The starting design was a 64-residue minibinder modelled against a DUF1415 domain-containing protein from Saprospira.

Target sequence: MQENKNSKAIPATQAWLKSVVLDLQLCPFAYAPHRQNRIAYHSSKAQTVEAALLDLEQALQELQAHPEISTSLLIFESGFTQFFDYLDLLDLADLLIDQLNLRGHYQLASFHPKYLFAGEDEQASSHYSNRSPFPMLHLIREAEMELALAHYPQPENIPIRNQALLNEQPPSYWAKKLEDCYLAEG

Starting binder: METIKERAEENLPELIELMKEDGASPEAIEYVRLYVSGSPLPYDRPDYMIVAIAYYRKLLERLQ

The two are predicted to dock like this:
């Protein structure tokens, strides 16, 4: 009898967080919560915007009720595989933040395996700062973000710094690192 | 209980001027204006949300 291993989403994301995000220091908000085991990981089977928004609302409610959770990742294990469909979700997710009266307290950061920064060459290595193993939403407490930026020198330069760092390697290098994340077993 | 976004909106002209002084691109400035005013954001540039908060922090430090 085979064990049912129906999702690699969380182990792959944890591997990506360690080997790409933290190793390169791409996100100042990730280091302390990771060290303190205060990141909540949610794997979602949602494949429709309606189901994804329900999962997002639940993840936001959890974050509101549990101050010991610093930040949350909502990971879509099988849905939104096309970047364009994921962008449609982002539009409605942002409206949900407004509808729940959370604007100014929580915000979302976007990550997707096929992420593309507007105005950049489709083949640029810099896209890999936001190419996660699975489509996901990063649920951020604005107060935590403000605190993290207070101790970060010149945070307005983070996008340029990340771009330059990723451009030190060809896209195939980062594609390999991302692909290796799917080998993680937890 | 004033959010960082509400504080930035009250000082939007000063924030934009600070970004121009610092050499921020017109694209980044426009995204900050949209973010602060509550307009729809181009979600393909989530990094500009970080830039908005960073420049508002710089503005607050200057005003103190």
């Amino acid at each position: 009898m085979q064990e049912n291993k129906n999702s690699k989403a969380i182990p792959a994301t944890q591997a990506w967080l360690k080997s790409v995000v933290l190793d390169l220091q791409l996100c100042p908000f990730a280091y302390a919560p990771h060290r303190q085991n205060r990141i909540a990981y949610h794997s979602s089977k949602a494949q429709t915007v309606e189901a994804a928004l329900l999962d997002l609302e639940q993840a936001l409610q959890e974050l509101q009720a549990h101050p010991e959770i610093s930040t949350s990742l909502l990971i879509f294990e099988s849905g939104f595989t096309q970047f364009f469909d994921y962008l449609d979700l982002l539009d409605l997710a942002d409206l949900l933040i407004d509808q729940l009266n959370l604007r100014g307290h929580y915000q979302l950061a976007s990550f997707h395996p096929k992420y593309l920064f507007a105005g950049e060459d489709e083949q640029a290595s810099s896209h890999y700062s936001n190419r996660s193993p699975f489509p996901m939403l990063h649920l951020i407490r604005e107060a935590e973000m403000e605190l993290a930026l207070a101790h970060y020198p010149q945070p307005e330069n983070i996008p340029i710094r990340n771009q330059a760092l990723l451009n030190e390697q060809p896209p195939s290098y980062w594609a390999k690192k991302l692909e290796d994340c799917y080998l993680a077993e937890g | 209980m004033e959010t960082i976004k509400e504080r930035a909106e009250e000082n939007l002209p000063e924030l934009i001027e600070l970004m121009k002084e610092d050499g921020a691109s017109p694209e980044a400035i426009e995204y900050v204006r949209l973010y602060v005013s509550g307009s729809p954001l181009p979600y393909d540039r989530p990094d500009y949300m970080i830039v908005a908060i960073a420049y508002y922090r710089k503005l607050l430090e200057r005003l103190q």

The binder's third helix supplied most of the interface. Its Ile50 and Ile53 lay against a nonpolar patch formed by target Met145, Leu149 and Ile158, its Arg57 hydrogen-bonded to the target backbone, and its Lys58 paired with target Glu156. From helix 1, binder Arg7 formed a salt bridge with target Glu146. All structures and binding changes described here were predicted, and none was measured. Each variant changed the baseline, meaning the best binder up to that point.

## Variant 1

The changes p.Tyr35Pro and p.Ile50Val together gave a predicted loss. Tyr35 in helix 2 had hydrogen-bonded to target Gln107, and Ile50 had touched target Leu149 and Ile158. The variant could not be placed reliably. Proline may have distorted the helix, or the shorter valine may have packed less well.

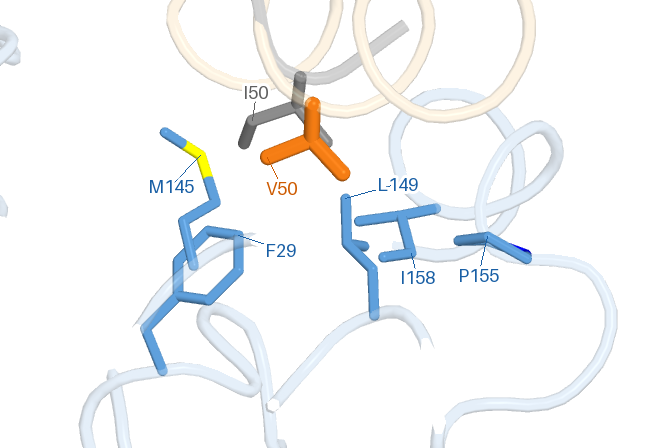
The p.Ile50Val site, with the old side chain gray, the new one orange and target residues, including Leu149 and Ile158, blue. Dashes in these pictures mark polar contacts in a single prediction; the discussion ignores those that don't recur across predictions.

## Variant 2

In helix 3, p.Ala54Gly was favored by the calculation and became the baseline. Alanine had rested against target Pro155 and Glu156, which glycine only grazed. Removing the methyl group may have let the helix settle differently: binder Ile50 reached target Pro155, and binder Asp22 was no longer near the like-charged target Glu156.

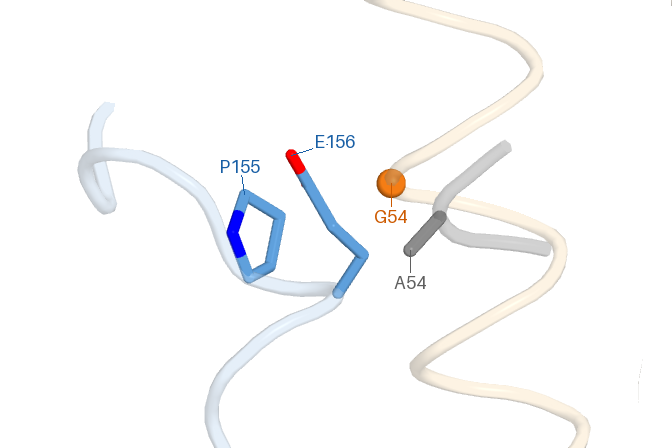
The p.Ala54Gly site with target Pro155 and Glu156.

## Variant 3

The helix 2 change p.Tyr31Phe underperformed in silico. Neither ring held a steady target contact, so local interactions did not explain the result. Elsewhere, binder Tyr43 left target Leu87 and met Asp94 and Leu108.

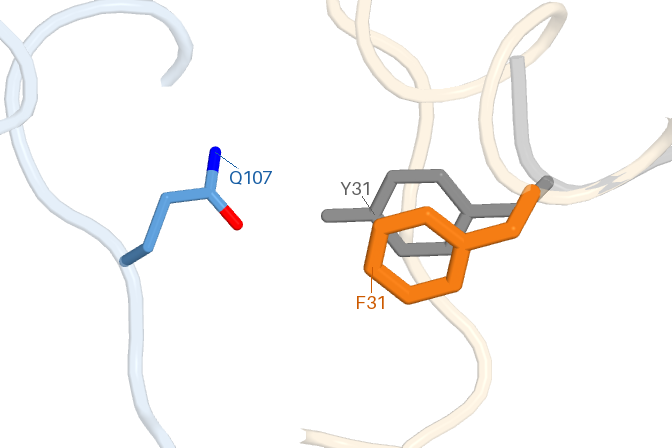
The p.Tyr31Phe site with target Gln107.

## Variant 4

A large predicted loss followed p.Lys58Val. The change removed the helix 3 salt bridge to target Glu156, and no dependable binding orientation emerged. This suggested that a positive charge here helped position the helix.

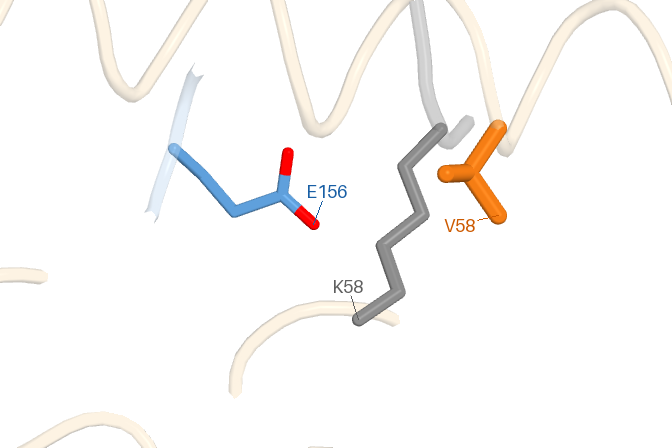
The p.Lys58Val site with target Glu156.

## Variant 5

Near the start of helix 3, p.Pro46Ala came out far ahead in the prediction and was kept. Proline had pressed against target Ala109, whereas alanine only brushed it and Leu108. Binder Met49 gained contact with target Ile140, and binder Thr3 with target Gly104. A smaller, less constrained residue probably fitted better against this target strand.

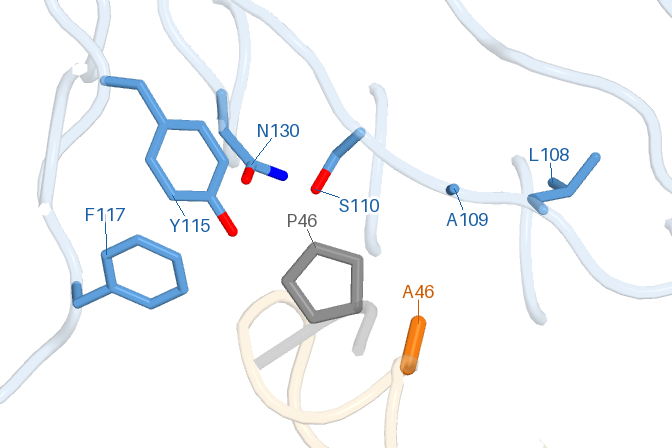
The p.Pro46Ala site with target Leu108, Ala109 and Ser110.

## Variant 6

Together, p.Thr3Ile and p.Asp47Asn were expected to enhance affinity, and both entered the baseline. Binder position 3, in the opening loop, still touched target Gly104 and His105, and position 47, in helix 3, still touched target Pro159. New hydrogen bonds joined binder Tyr31 to target Gln107, and the backbone of binder Leu34 and Gly38 to target Arg103. These may have explained the gain, although neither change was tested alone.

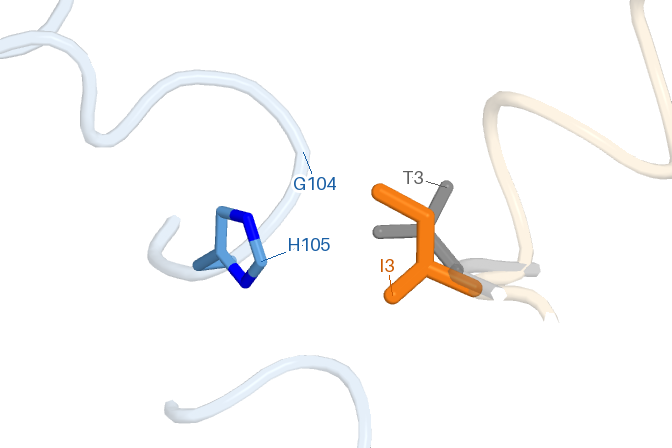
The p.Thr3Ile site with target Gly104 and His105.

## Variant 7

The calculation strongly disfavored p.Asn11Leu in helix 1. Neither residue engaged the target consistently, but binder Arg7 lost its salt bridge to target Glu146. The effect was presumably indirect, perhaps a shift of helix 1.

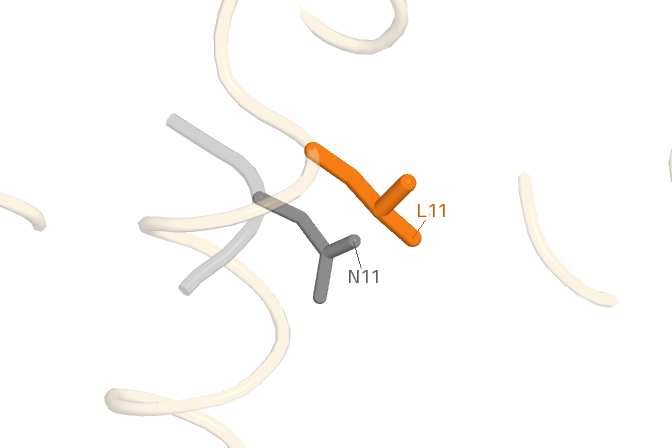
The p.Asn11Leu site, with no target residue near enough to draw.

## Variant 8

The change p.Ile4Leu was expected to reduce affinity greatly. Both isomers lay against target Glu146 from helix 1, but binder Arg7 no longer paired with that glutamate, and hydrogen bonds from binder Tyr31 and Leu34 disappeared. Moving the side-chain branch may have displaced the first two helices.

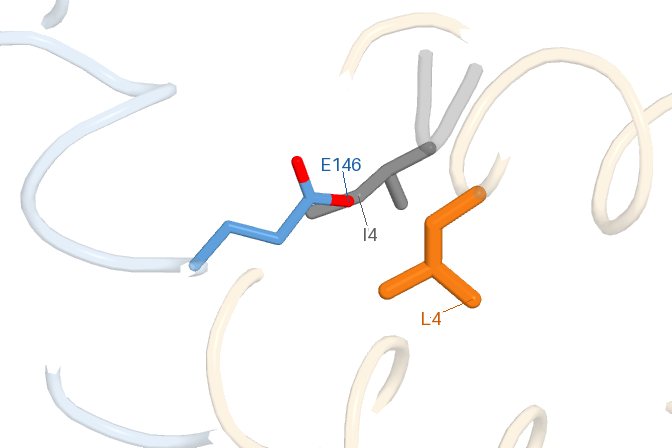
The p.Ile4Leu site with target Glu146, the old binder overlaid on the new pose.

## Variant 9

In the loop before helix 3, p.Tyr43Val fell far behind in the prediction. Tyrosine had nestled against target Phe83, Leu87 and Tyr115 and hydrogen-bonded to the backbone of target Leu116 and Ala118, while its own backbone bonded to target Ser110. Valine made only glancing contacts, apparently lacking both the reach and the hydroxyl that suited this site.

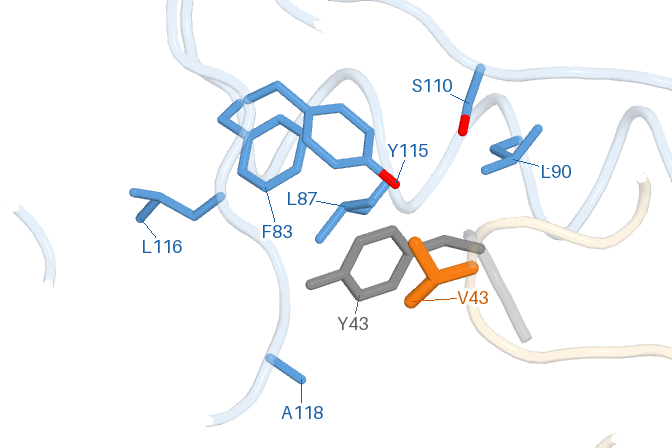
The p.Tyr43Val site with target Phe83, Leu87, Ser110 and Tyr115.

## Variant 10

Combining p.Asn11Leu with p.Tyr43Pro produced a large predicted loss. Proline touched target Leu87 and made backbone hydrogen bonds to target Ser110 and Tyr115, but lacked tyrosine's bonds to target Leu116 and Ala118. Binder Leu11 again had no stable contact and had already fared poorly alone, so proline's share was uncertain.

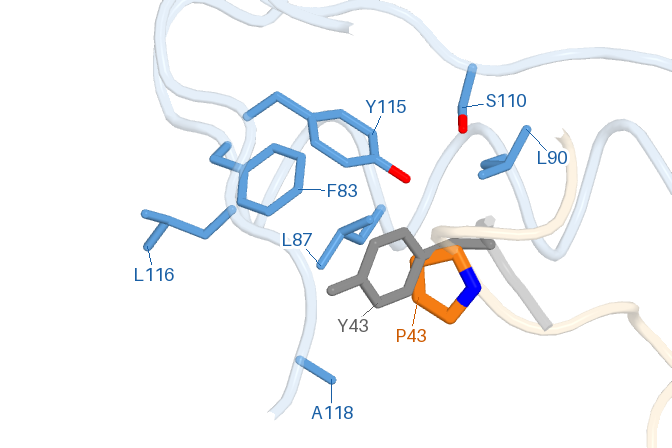
The p.Tyr43Pro site with target Leu87, Ser110 and Tyr115.

## Variant 11

The pair p.Ala8Val and p.Tyr43Pro underperformed severely in silico. Binder position 8, in helix 1, had no lasting target contact before or after. Proline retained only packing against target Tyr115, and binder Arg45 approached the like-charged target Arg103. Losing tyrosine was a plausible cause, though it was not isolated.

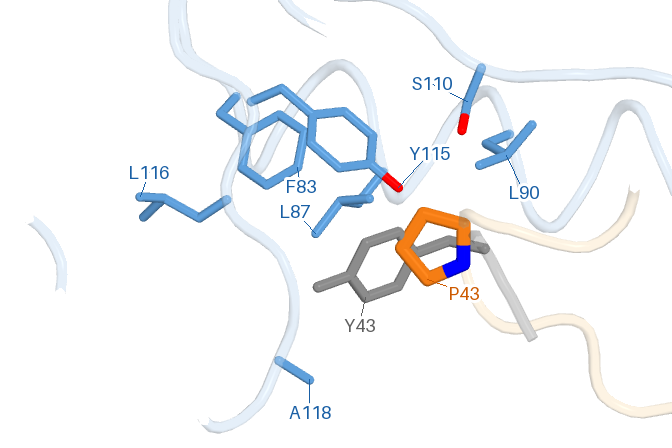
The p.Tyr43Pro site with target Phe83, Leu87 and Tyr115.

## Variant 12

The changes p.Ser39Phe and p.Ile50Leu were disfavored by the calculation. In the loop, phenylalanine lay against target Asp94, Ile97, Asp98 and Arg103, but the backbone bonds from binder positions 38 and 39 to that arginine vanished. Leucine kept target Leu149 and Ile158 but lost Pro155. The added packing seemingly did not offset these losses.

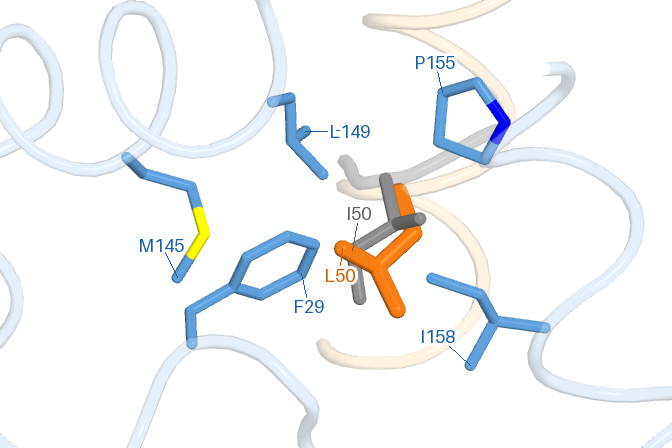
The p.Ile50Leu site with target Leu149, Pro155 and Ile158.

## Variant 13

The changes p.Ile4Phe and p.Lys58Arg yielded a predicted gain and were carried forward. Phenylalanine kept the contact with target Glu146, and arginine preserved the salt bridge to target Glu156. A broader ring or a more spread-out charge may have helped, but the contacts did not reveal which change mattered.

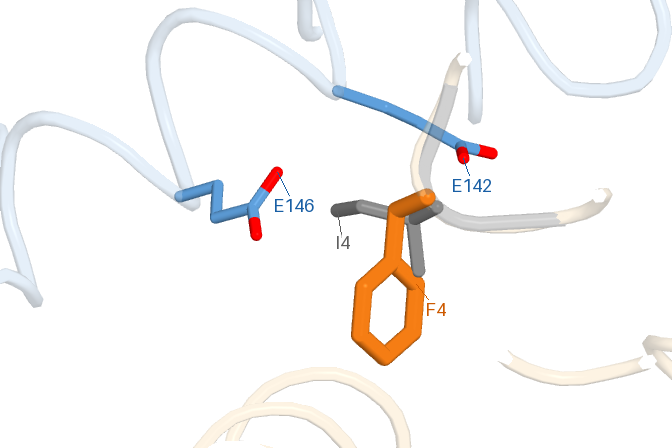
The p.Ile4Phe site with target Glu142 and Glu146.

## Variant 14

At the start of helix 3, p.Arg45Ile was expected to reduce affinity sharply. Arginine had lain along target Leu90 and Gln107, paired with target Asp94 and hydrogen-bonded to the backbone of target Leu108. Isoleucine merely skimmed target Gln107 and Leu108, suggesting that the site called for length and a charged tip.

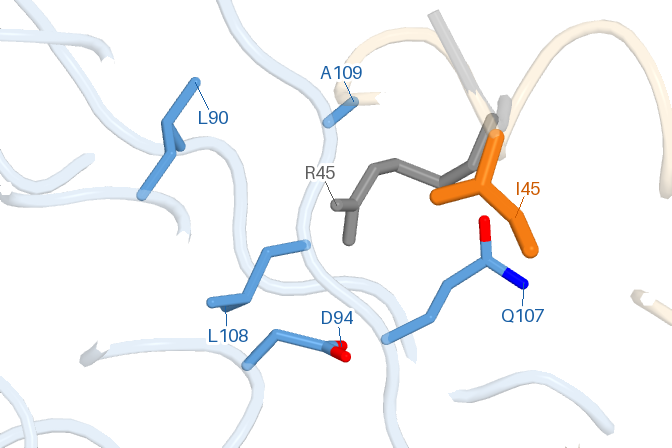
The p.Arg45Ile site with target Leu90, Asp94, Gln107 and Leu108.

## Variant 15

With p.Phe4Thr and p.Tyr43Ser, the design came out far behind in the prediction. No trustworthy pose was obtained. The changes removed one ring from beside target Glu146 and another from beside target Phe83, Leu87 and Tyr115, and either could have contributed.

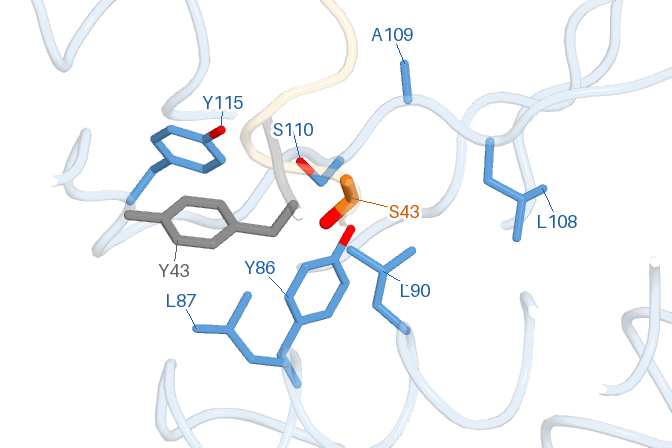
The p.Tyr43Ser site with target Leu87, Leu90 and Tyr115, the variant overlaid on the earlier pose.

## Variant 16

Alone, p.Tyr43Asp caused a large predicted loss. The binder's placement became uncertain, so new contacts could not be assigned. A short, charged side chain was probably ill suited to the largely nonpolar site that tyrosine had filled.

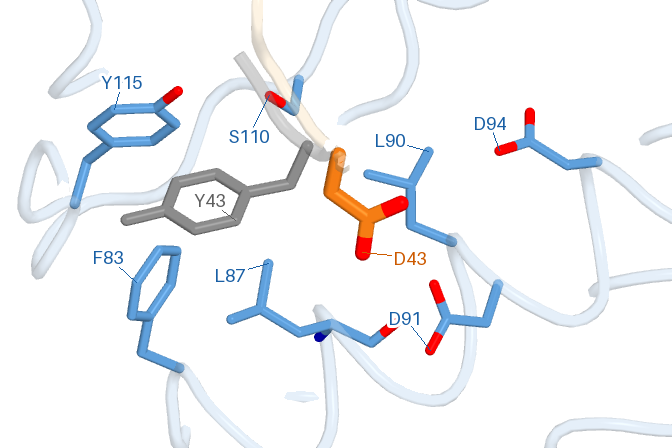
The p.Tyr43Asp site with target Phe83, Leu87 and Asp94, the variant overlaid on the earlier pose.

## Variant 17

The combination of p.Leu41Met and p.Ala46Val underperformed in silico. Methionine lost leucine's loop contacts with target Arg103 and Gln107, while valine kept target Ala109 and added Ile140. Either a looser loop or crowding at binder position 46 could have been responsible.

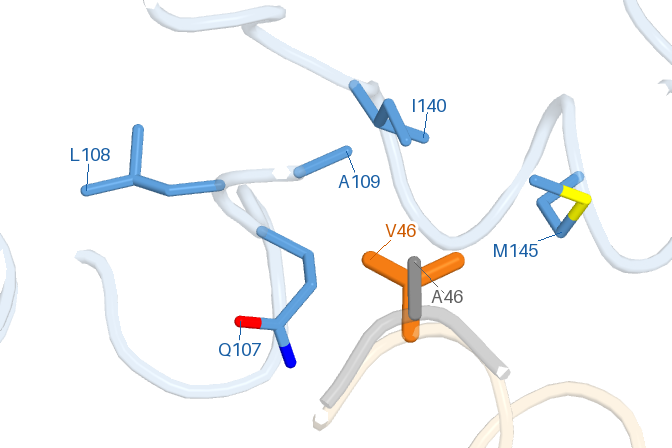
The p.Ala46Val site with target Ala109 and Ile140.

## The resulting design

Variant 13 was the best overall and came out far ahead of the start in the prediction. It carried p.Thr3Ile, p.Ile4Phe, p.Pro46Ala, p.Asp47Asn, p.Ala54Gly and p.Lys58Arg.

Final binder: MEIFKERAEENLPELIELMKEDGASPEAIEYVRLYVSGSPLPYDRANYMIVAIGYYRRLLERLQ

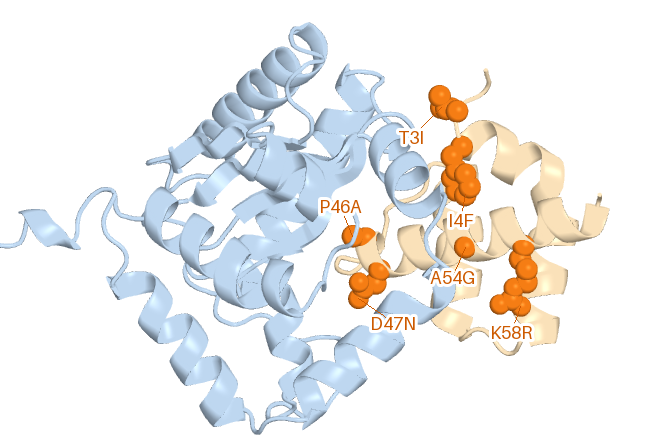
The final complex, with the target pale blue, the binder pale orange and side chains that differ from the start as orange spheres.

The predictions favored a binder anchored by helix 3 and the preceding loop. Binder Tyr43 combined aromatic packing with hydrogen bonds to the target backbone, and Arg45 reached target Asp94. Nonpolar binder residues Met49, Ile50 and Ile53 covered the patch around target Met145 and Leu149, flanked by positive residues at binder positions 7 and 58 that paired with target Glu146 and Glu156. Binder Arg57 held the target backbone, while the binder's backbone at positions 34, 35, 38 and 39 engaged target Arg103, although most of these contacts were not probed individually.

Small residues were preferred where helix 3 lay close to the target, with alanine at 46 and glycine at 54 each supported by a single change. Binder Ile3, Phe4, Asn47 and Arg58 were supported only in pairs. The calculations argued against replacing Tyr43, placing branched nonpolar residues at 45 or 58, and introducing leucine at 4 or 11, where even a conservative or noncontacting change disturbed interactions elsewhere.